# A minibinder against a Gemmatimonadota CBM6 domain-containing protein

This site on a CBM6 domain-containing protein from a Gemmatimonadota bacterium posed a problem of mixed chemistry. Prolines and aliphatic side chains, which favor burial, lay among charged groups, which resist losing their water, and a 64-residue binder had to accommodate both across helices, strands and loops. All structures and outcomes here were predicted by computation and remain unverified by experiment.

Target sequence: MPPAGSGDSPSGVTVLRAAYTDRGANGMPAITTEKEIALRSPTVAVANGELSEGVSKQSVPELPVPVTVVNRPGASVALKQIDLTGVGAVTFAVVAPAQYQAKGGKIEVHLDSPTGALLGESELIRPSDGVAPLRLRTVLRPTSGVHDVYLVFRNAESKGDQFLFGVLTATFEGVPR

Starting binder: QFISLEELAQLIKDNGFEQLPSDKPNVMVFRSSDGKVLIEVYSIGDMYFVIIKDKNGEHIIVLQ

Each variant was made from the incumbent, the best design up to that point. Target residues are labelled as such, and all others belong to the binder.

## The sheet face and the C-terminus

Variant 1, F17V/I51M, changed a phenylalanine that grazed target V15 and a strand isoleucine that lay against target P64. Relative to the starting design, it probably bound far worse. M51 reached target P64 and V65, but the binder shifted, losing the packing of F2 and the salt bridge from E7 to target R23. Either substitution may have altered how the sheet sat.

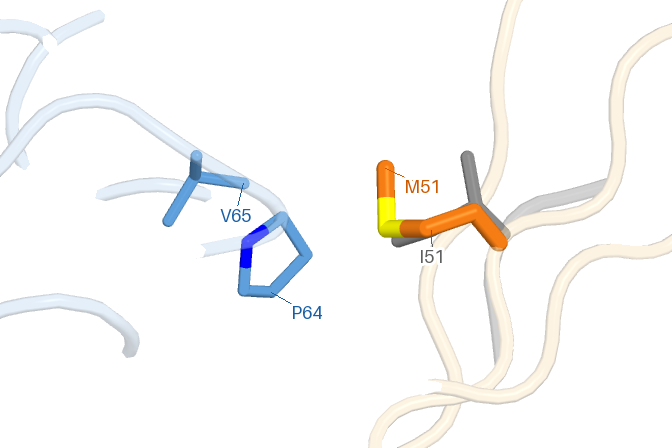
I51M beside target P64 and V65, with the old binder laid onto the new pose (old side chain gray, new orange, target residues blue). Only one of the repeated predictions is pictured each time, with dashes for its possible hydrogen bonds; some don't hold up in repeat predictions, and the text doesn't count them.

Variant 2 carried F49R/Q64R. F49 had nestled among target P64, A93, P133 and T169, and the terminal Q64 had hydrogen-bonded to target R135. Predicted binding was sharply reduced, and no reliable complex emerged. Burying charge in a largely nonpolar patch and placing arginine beside target R135 were both plausible costs.

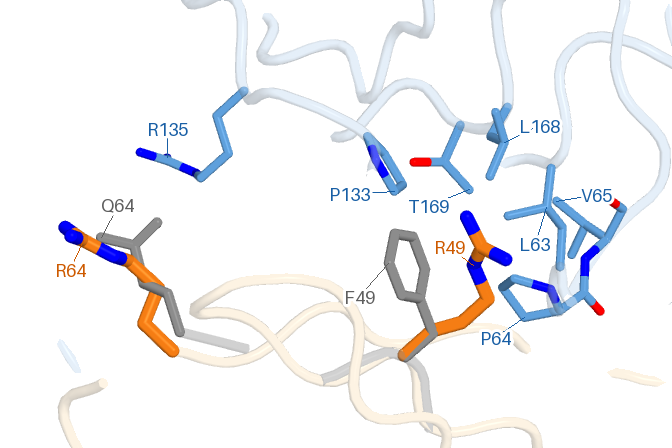
F49R/Q64R overlaid on the earlier pose, near target P64, P133, R135 and T169.

## The helix and outlying loops

Variant 3 was I3D/E7M/D14M/N15V. I3 had touched target Y20 and R23, while on the helix E7 had paired with target R23, N15 had met target V15, and D14 had lacked a steady partner. The complex was likely looser than the incumbent's. D3 and M7 held no lasting contacts, and in a displaced pose the new valine met target L16, R17, A18 and I37. Losing the grip around target Y20 and R23 may have outweighed that gain.

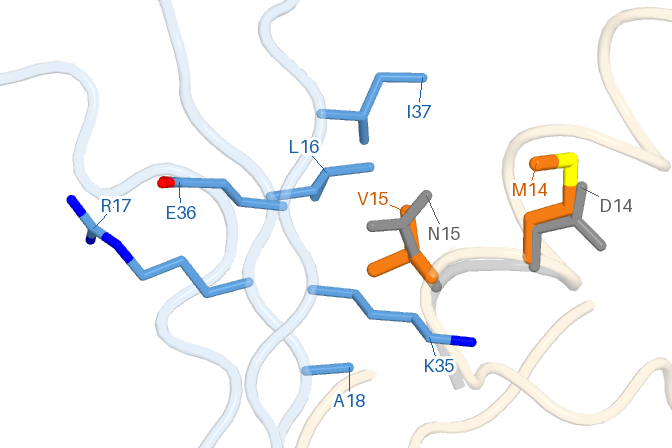
N15V and D14M near target L16, R17, K35 and I37, with the old binder laid onto the new pose.

Variant 4, L11I/D34Y, replaced a helix leucine resting on target A19, Y20 and R23 and a loop aspartate hydrogen-bonded to target S9. Modelled binding stayed about level. The hydrogen bond disappeared, but I11 retained target Y20 and R23, and L8 joined it on that tyrosine, perhaps compensating.

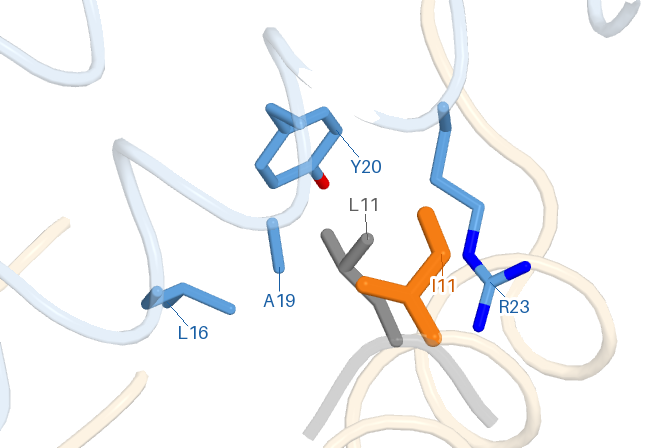
L11I beside target L16, A19, Y20 and R23.

Variant 5, N15K/D34T, altered the residues that met target V15 and S9, respectively. It probably bound about as well as the incumbent. K15 lay along target V15 and A19 and formed a salt bridge with target D22, while T34 found no partner. Exposed ion pairs often gain little over hydration, which could explain the lack of benefit.

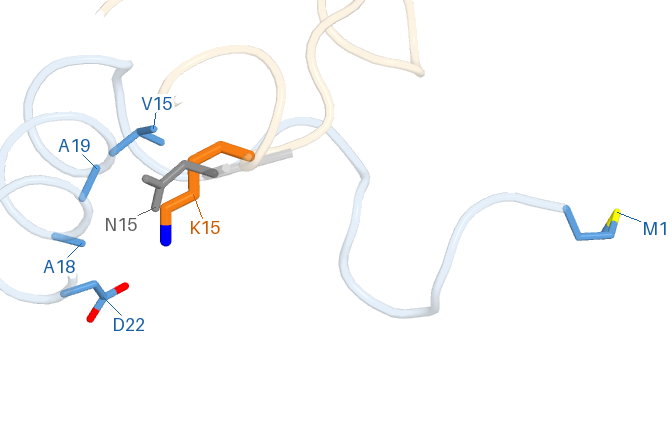
N15K beside target V15, A19 and D22.

## The strands and their connecting loops

Variant 6, Y42K/F49K, removed one ring from target L63 and P64 and another from the patch around target A93 and P133. The complex was likely much looser, and the binder could not be placed with confidence. Flexible, charged lysines presumably made poor covers for this nonpolar surface.

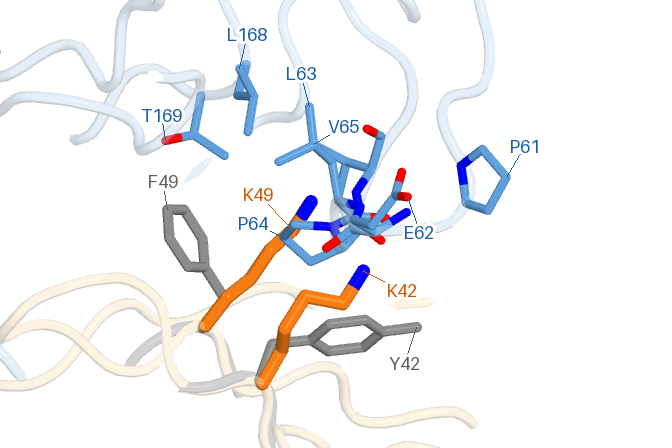
Y42K/F49K overlaid on the earlier pose, near target L63, P64 and T169.

In variant 7, K24D/I60V, the loop lysine had hydrogen-bonded to the backbone of target P61, and the strand isoleucine had touched target T43 and A45. Predicted binding dropped. D24 disengaged, V60 met target T43, V65 and T169, and the binder moved, gaining polar contacts through D46 and V62 but losing contacts of F2 and E7. An acid near target E62 may have been unfavorable.

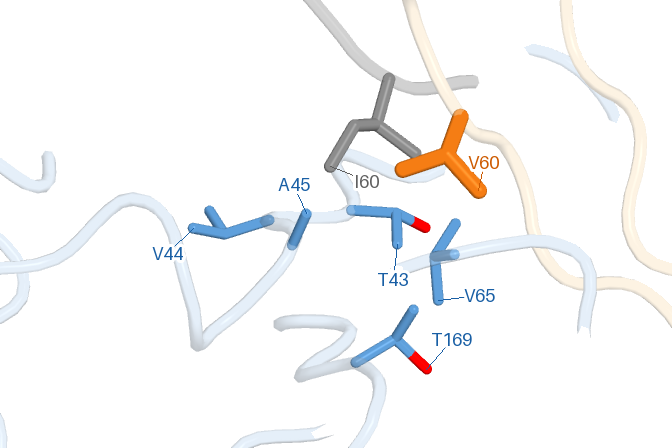
I60V among target T43, A45, V65 and T169.

Variant 8, K36D/F49E, put acids in place of a loop lysine with no regular target contact and the ring between target P64 and P133. Computed binding was greatly reduced, with no dependable pose. The cost of stripping water from E49 was a likely contributor.

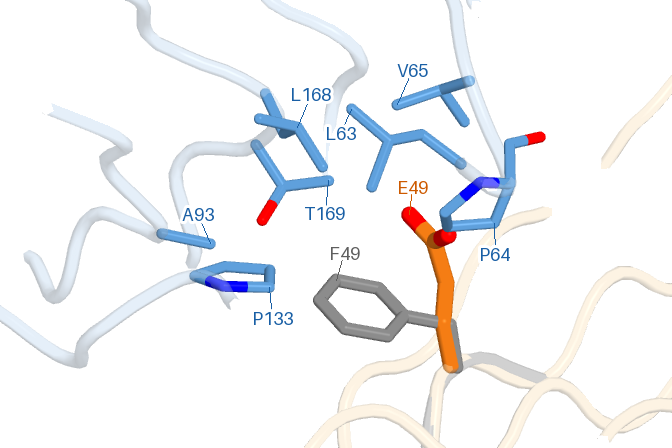
F49E overlaid on the earlier pose, among target P64, A93, P133 and T169.

Variant 9, D54S/I61V, changed two lightly engaged strand residues, one near target S11 and the other near target L16, A38 and L39. The complex was likely about as tight as the incumbent's. V61 settled against target L16 and L39, and D46 formed a salt bridge with target R135, but these gains apparently added little.

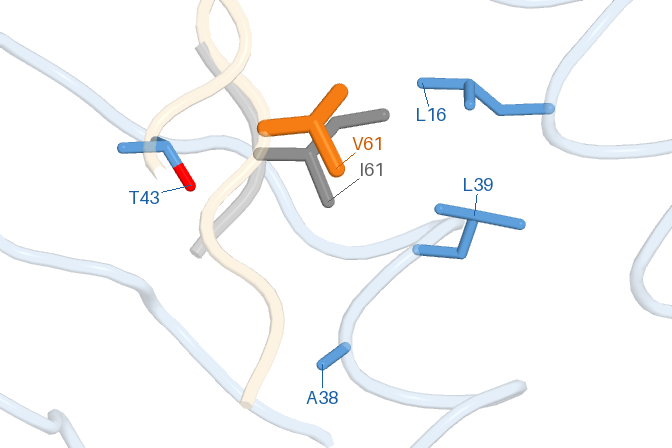
I61V beside target L16, A38, L39 and T43.

## Helix and sheet together

Variant 10 was L8A/L11T/D34T/F49L. L8 had brushed target L16, L11 had covered target A19, Y20 and R23, D34 had bonded to target S9, and F49 had occupied the patch around target A93. Expected binding fell steeply, and no trustworthy pose remained. Since D34T had been tolerated earlier, shrinking three hydrophobic side chains was the likelier cause.

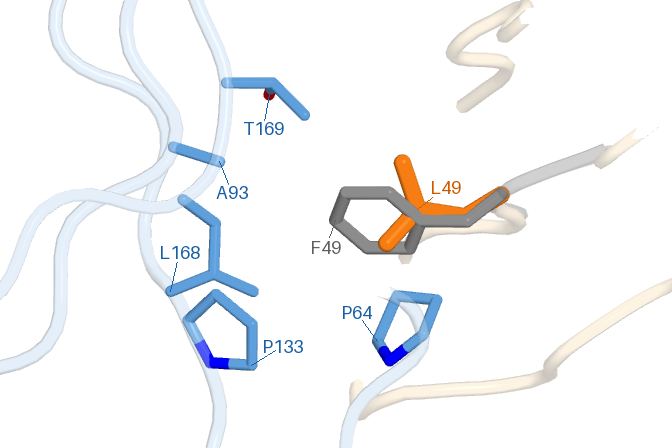
F49L overlaid on the earlier pose, among target P64, A93, P133 and T169.

Variant 11 was I12V/N15Y/V37A/I44T. I12 and V37 had skimmed target L16 and P10, respectively, N15 had touched target V15, and I44 had spanned target L63, P64, A132 and P133. The variant probably bound much like the incumbent. Y15 spread over target V15, A18 and A19, whereas T44 kept only target P133, so gains and losses may have cancelled.

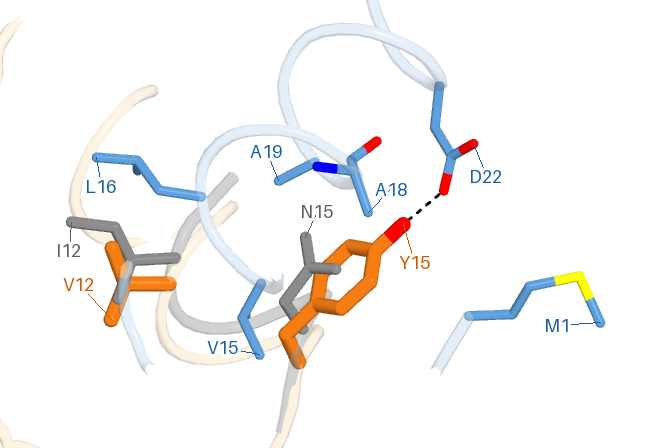
N15Y and I12V beside target V15, L16, A18 and A19.

## The chain ends and the sheet's margins

Variant 12, F2Y/K24V, changed the ring against target Y20 and K35 and the lysine bonded to target P61. Predicted binding was essentially unchanged. Y2 only grazed target K35, V24 leaned on target E62, and N26 gained a hydrogen bond to that glutamate's backbone, possibly replacing the lost one.

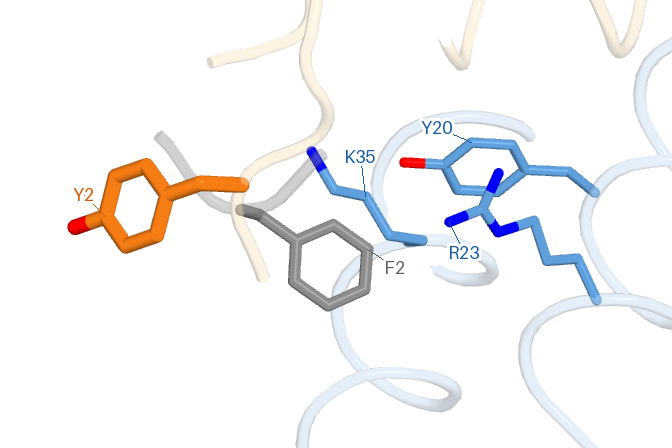
F2Y near target Y20, R23 and K35.

Variant 13, G45Y/V62H, enlarged a loop glycine close to target A132 and a strand valine in light contact with target T43, T169 and T171. The complex was likely far looser. Y45 met target V131, A132 and P133, and H62 met target R135, but F49 came away from target A93 and P133. The added bulk may have wedged the sheet off the target.

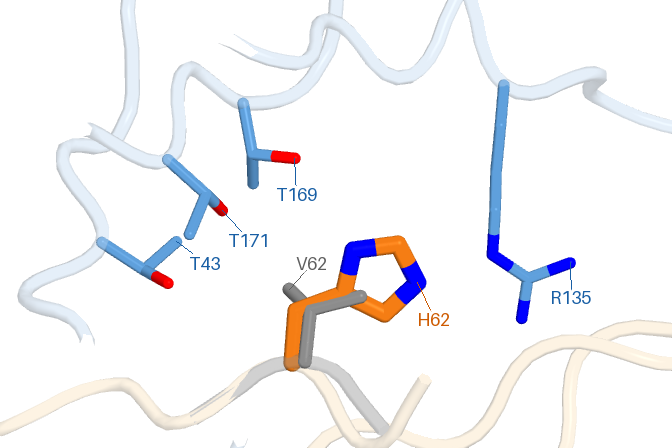
V62H beside target T43, R135, T169 and T171.

Variant 14, Q1S/I44L, replaced the unengaged first residue and the strand isoleucine on target L63, P64, A132 and P133. Modelled binding rose, and this variant succeeded the starting design as incumbent, carrying both substitutions forward. S1 brushed target K35, and L44 held target L63, P64 and P133. The contacts did not explain the gain, although leucine's different branching may have fitted better.

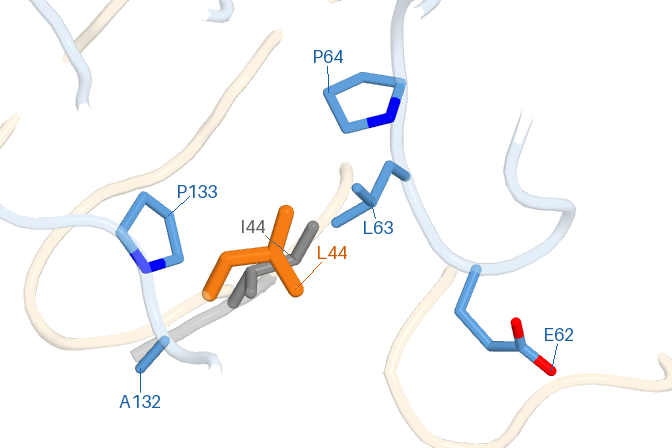
I44L among target L63, P64, A132 and P133.

## The sheet against the target's proline loops

Variant 15 was N15M/D34Y/Y42L/F49V. In the new incumbent, N15 touched target A19, D34 was free, Y42 covered target E62, L63 and P64, and F49 held its original patch. The variant probably bound far worse, and its placement was uncertain. Losing both rings was the likeliest reason, suggesting that hydrophobicity alone was insufficient.

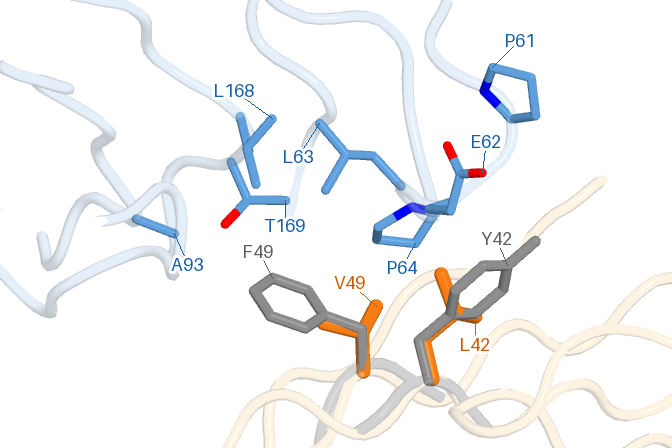
F49V and Y42L overlaid on the earlier pose, near target E62, L63, P64 and A93.

Variant 16 was Q10I/M47T/F49Y/D54E. Q10 on the helix had no partner, M47 lay on target A93, P133, L134 and R135 alongside F49, and D54 engaged target S11 and G12. Predicted binding was reduced. E54 kept those contacts, but the pose moved and T47 scarcely reached target R135. Y49 hydrogen-bonded to that arginine while losing target P133 and T169. The new bond probably could not repay the lost nonpolar packing.

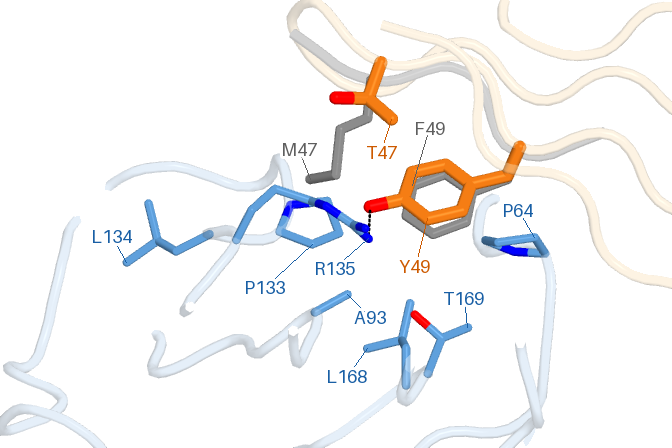
F49Y and M47T among target P64, A93, P133 and R135.

Variant 17 was K24R/Y42W/G45S/I60V. K24 had rested on target P61, Y42 on target E62, L63 and P64, and I60 on target T43, A45 and V65, while G45 had skirted target A132 and P133. The complex was likely tighter, and all four substitutions were kept. R24 and S45 hydrogen-bonded to the backbones of target P61 and P133, respectively. W42 covered the same loop with a larger ring, V60 added target T169, and F49 gained target L168. Polar anchoring and broader packing may both have helped, but no substitution was isolated, and I60V had also appeared in the poorer variant 7.

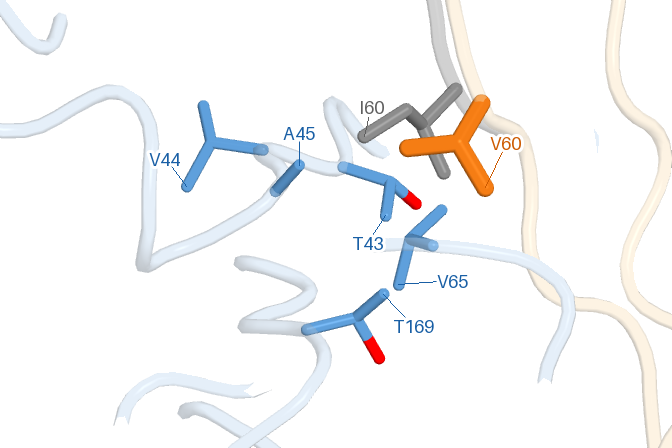
I60V beside target T43, V44, A45, V65 and T169.

## The whole interface

The best design was variant 17, which carried Q1S/K24R/Y42W/I44L/G45S/I60V. Its interface was modelled with confidence, and it was predicted to bind far better than the start.

Final binder: SFISLEELAQLIKDNGFEQLPSDRPNVMVFRSSDGKVLIEVWSLSDMYFVIIKDKNGEHVIVLQ

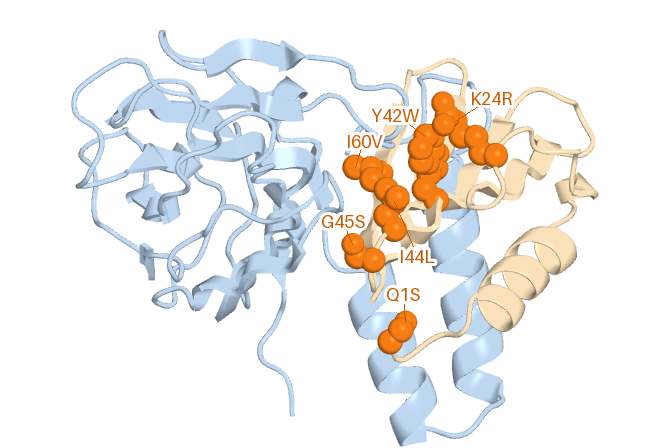
The whole final complex, with the target pale blue, the binder pale orange and side chains that differ from the start as orange spheres.

The predictions favored a nonpolar sheet face over target P64, A93 and P133, with phenylalanine at binder position 49, a large aromatic at 42, leucine at 44 and methionine at 47. Every variant lacking F49 fared worse, tyrosine least badly, although each carried other substitutions too.

Around that center, they favored hydrogen-bond donors to the target backbone at 24 and 45, the latter small, and a compact aliphatic residue at 60. D46 and Q64 met target R135, while F2, I3, E7, L11 and D14 held the target's helices. Positions 15 and 34 tolerated varied chemistry.

The changes to avoid appeared to be charged or smaller aliphatic side chains at 42 and 49, combined bulk at 45 and 62, an acid at 24, and stripping several N-terminal contacts at once. New contacts at the rim did not make up for disturbing the center.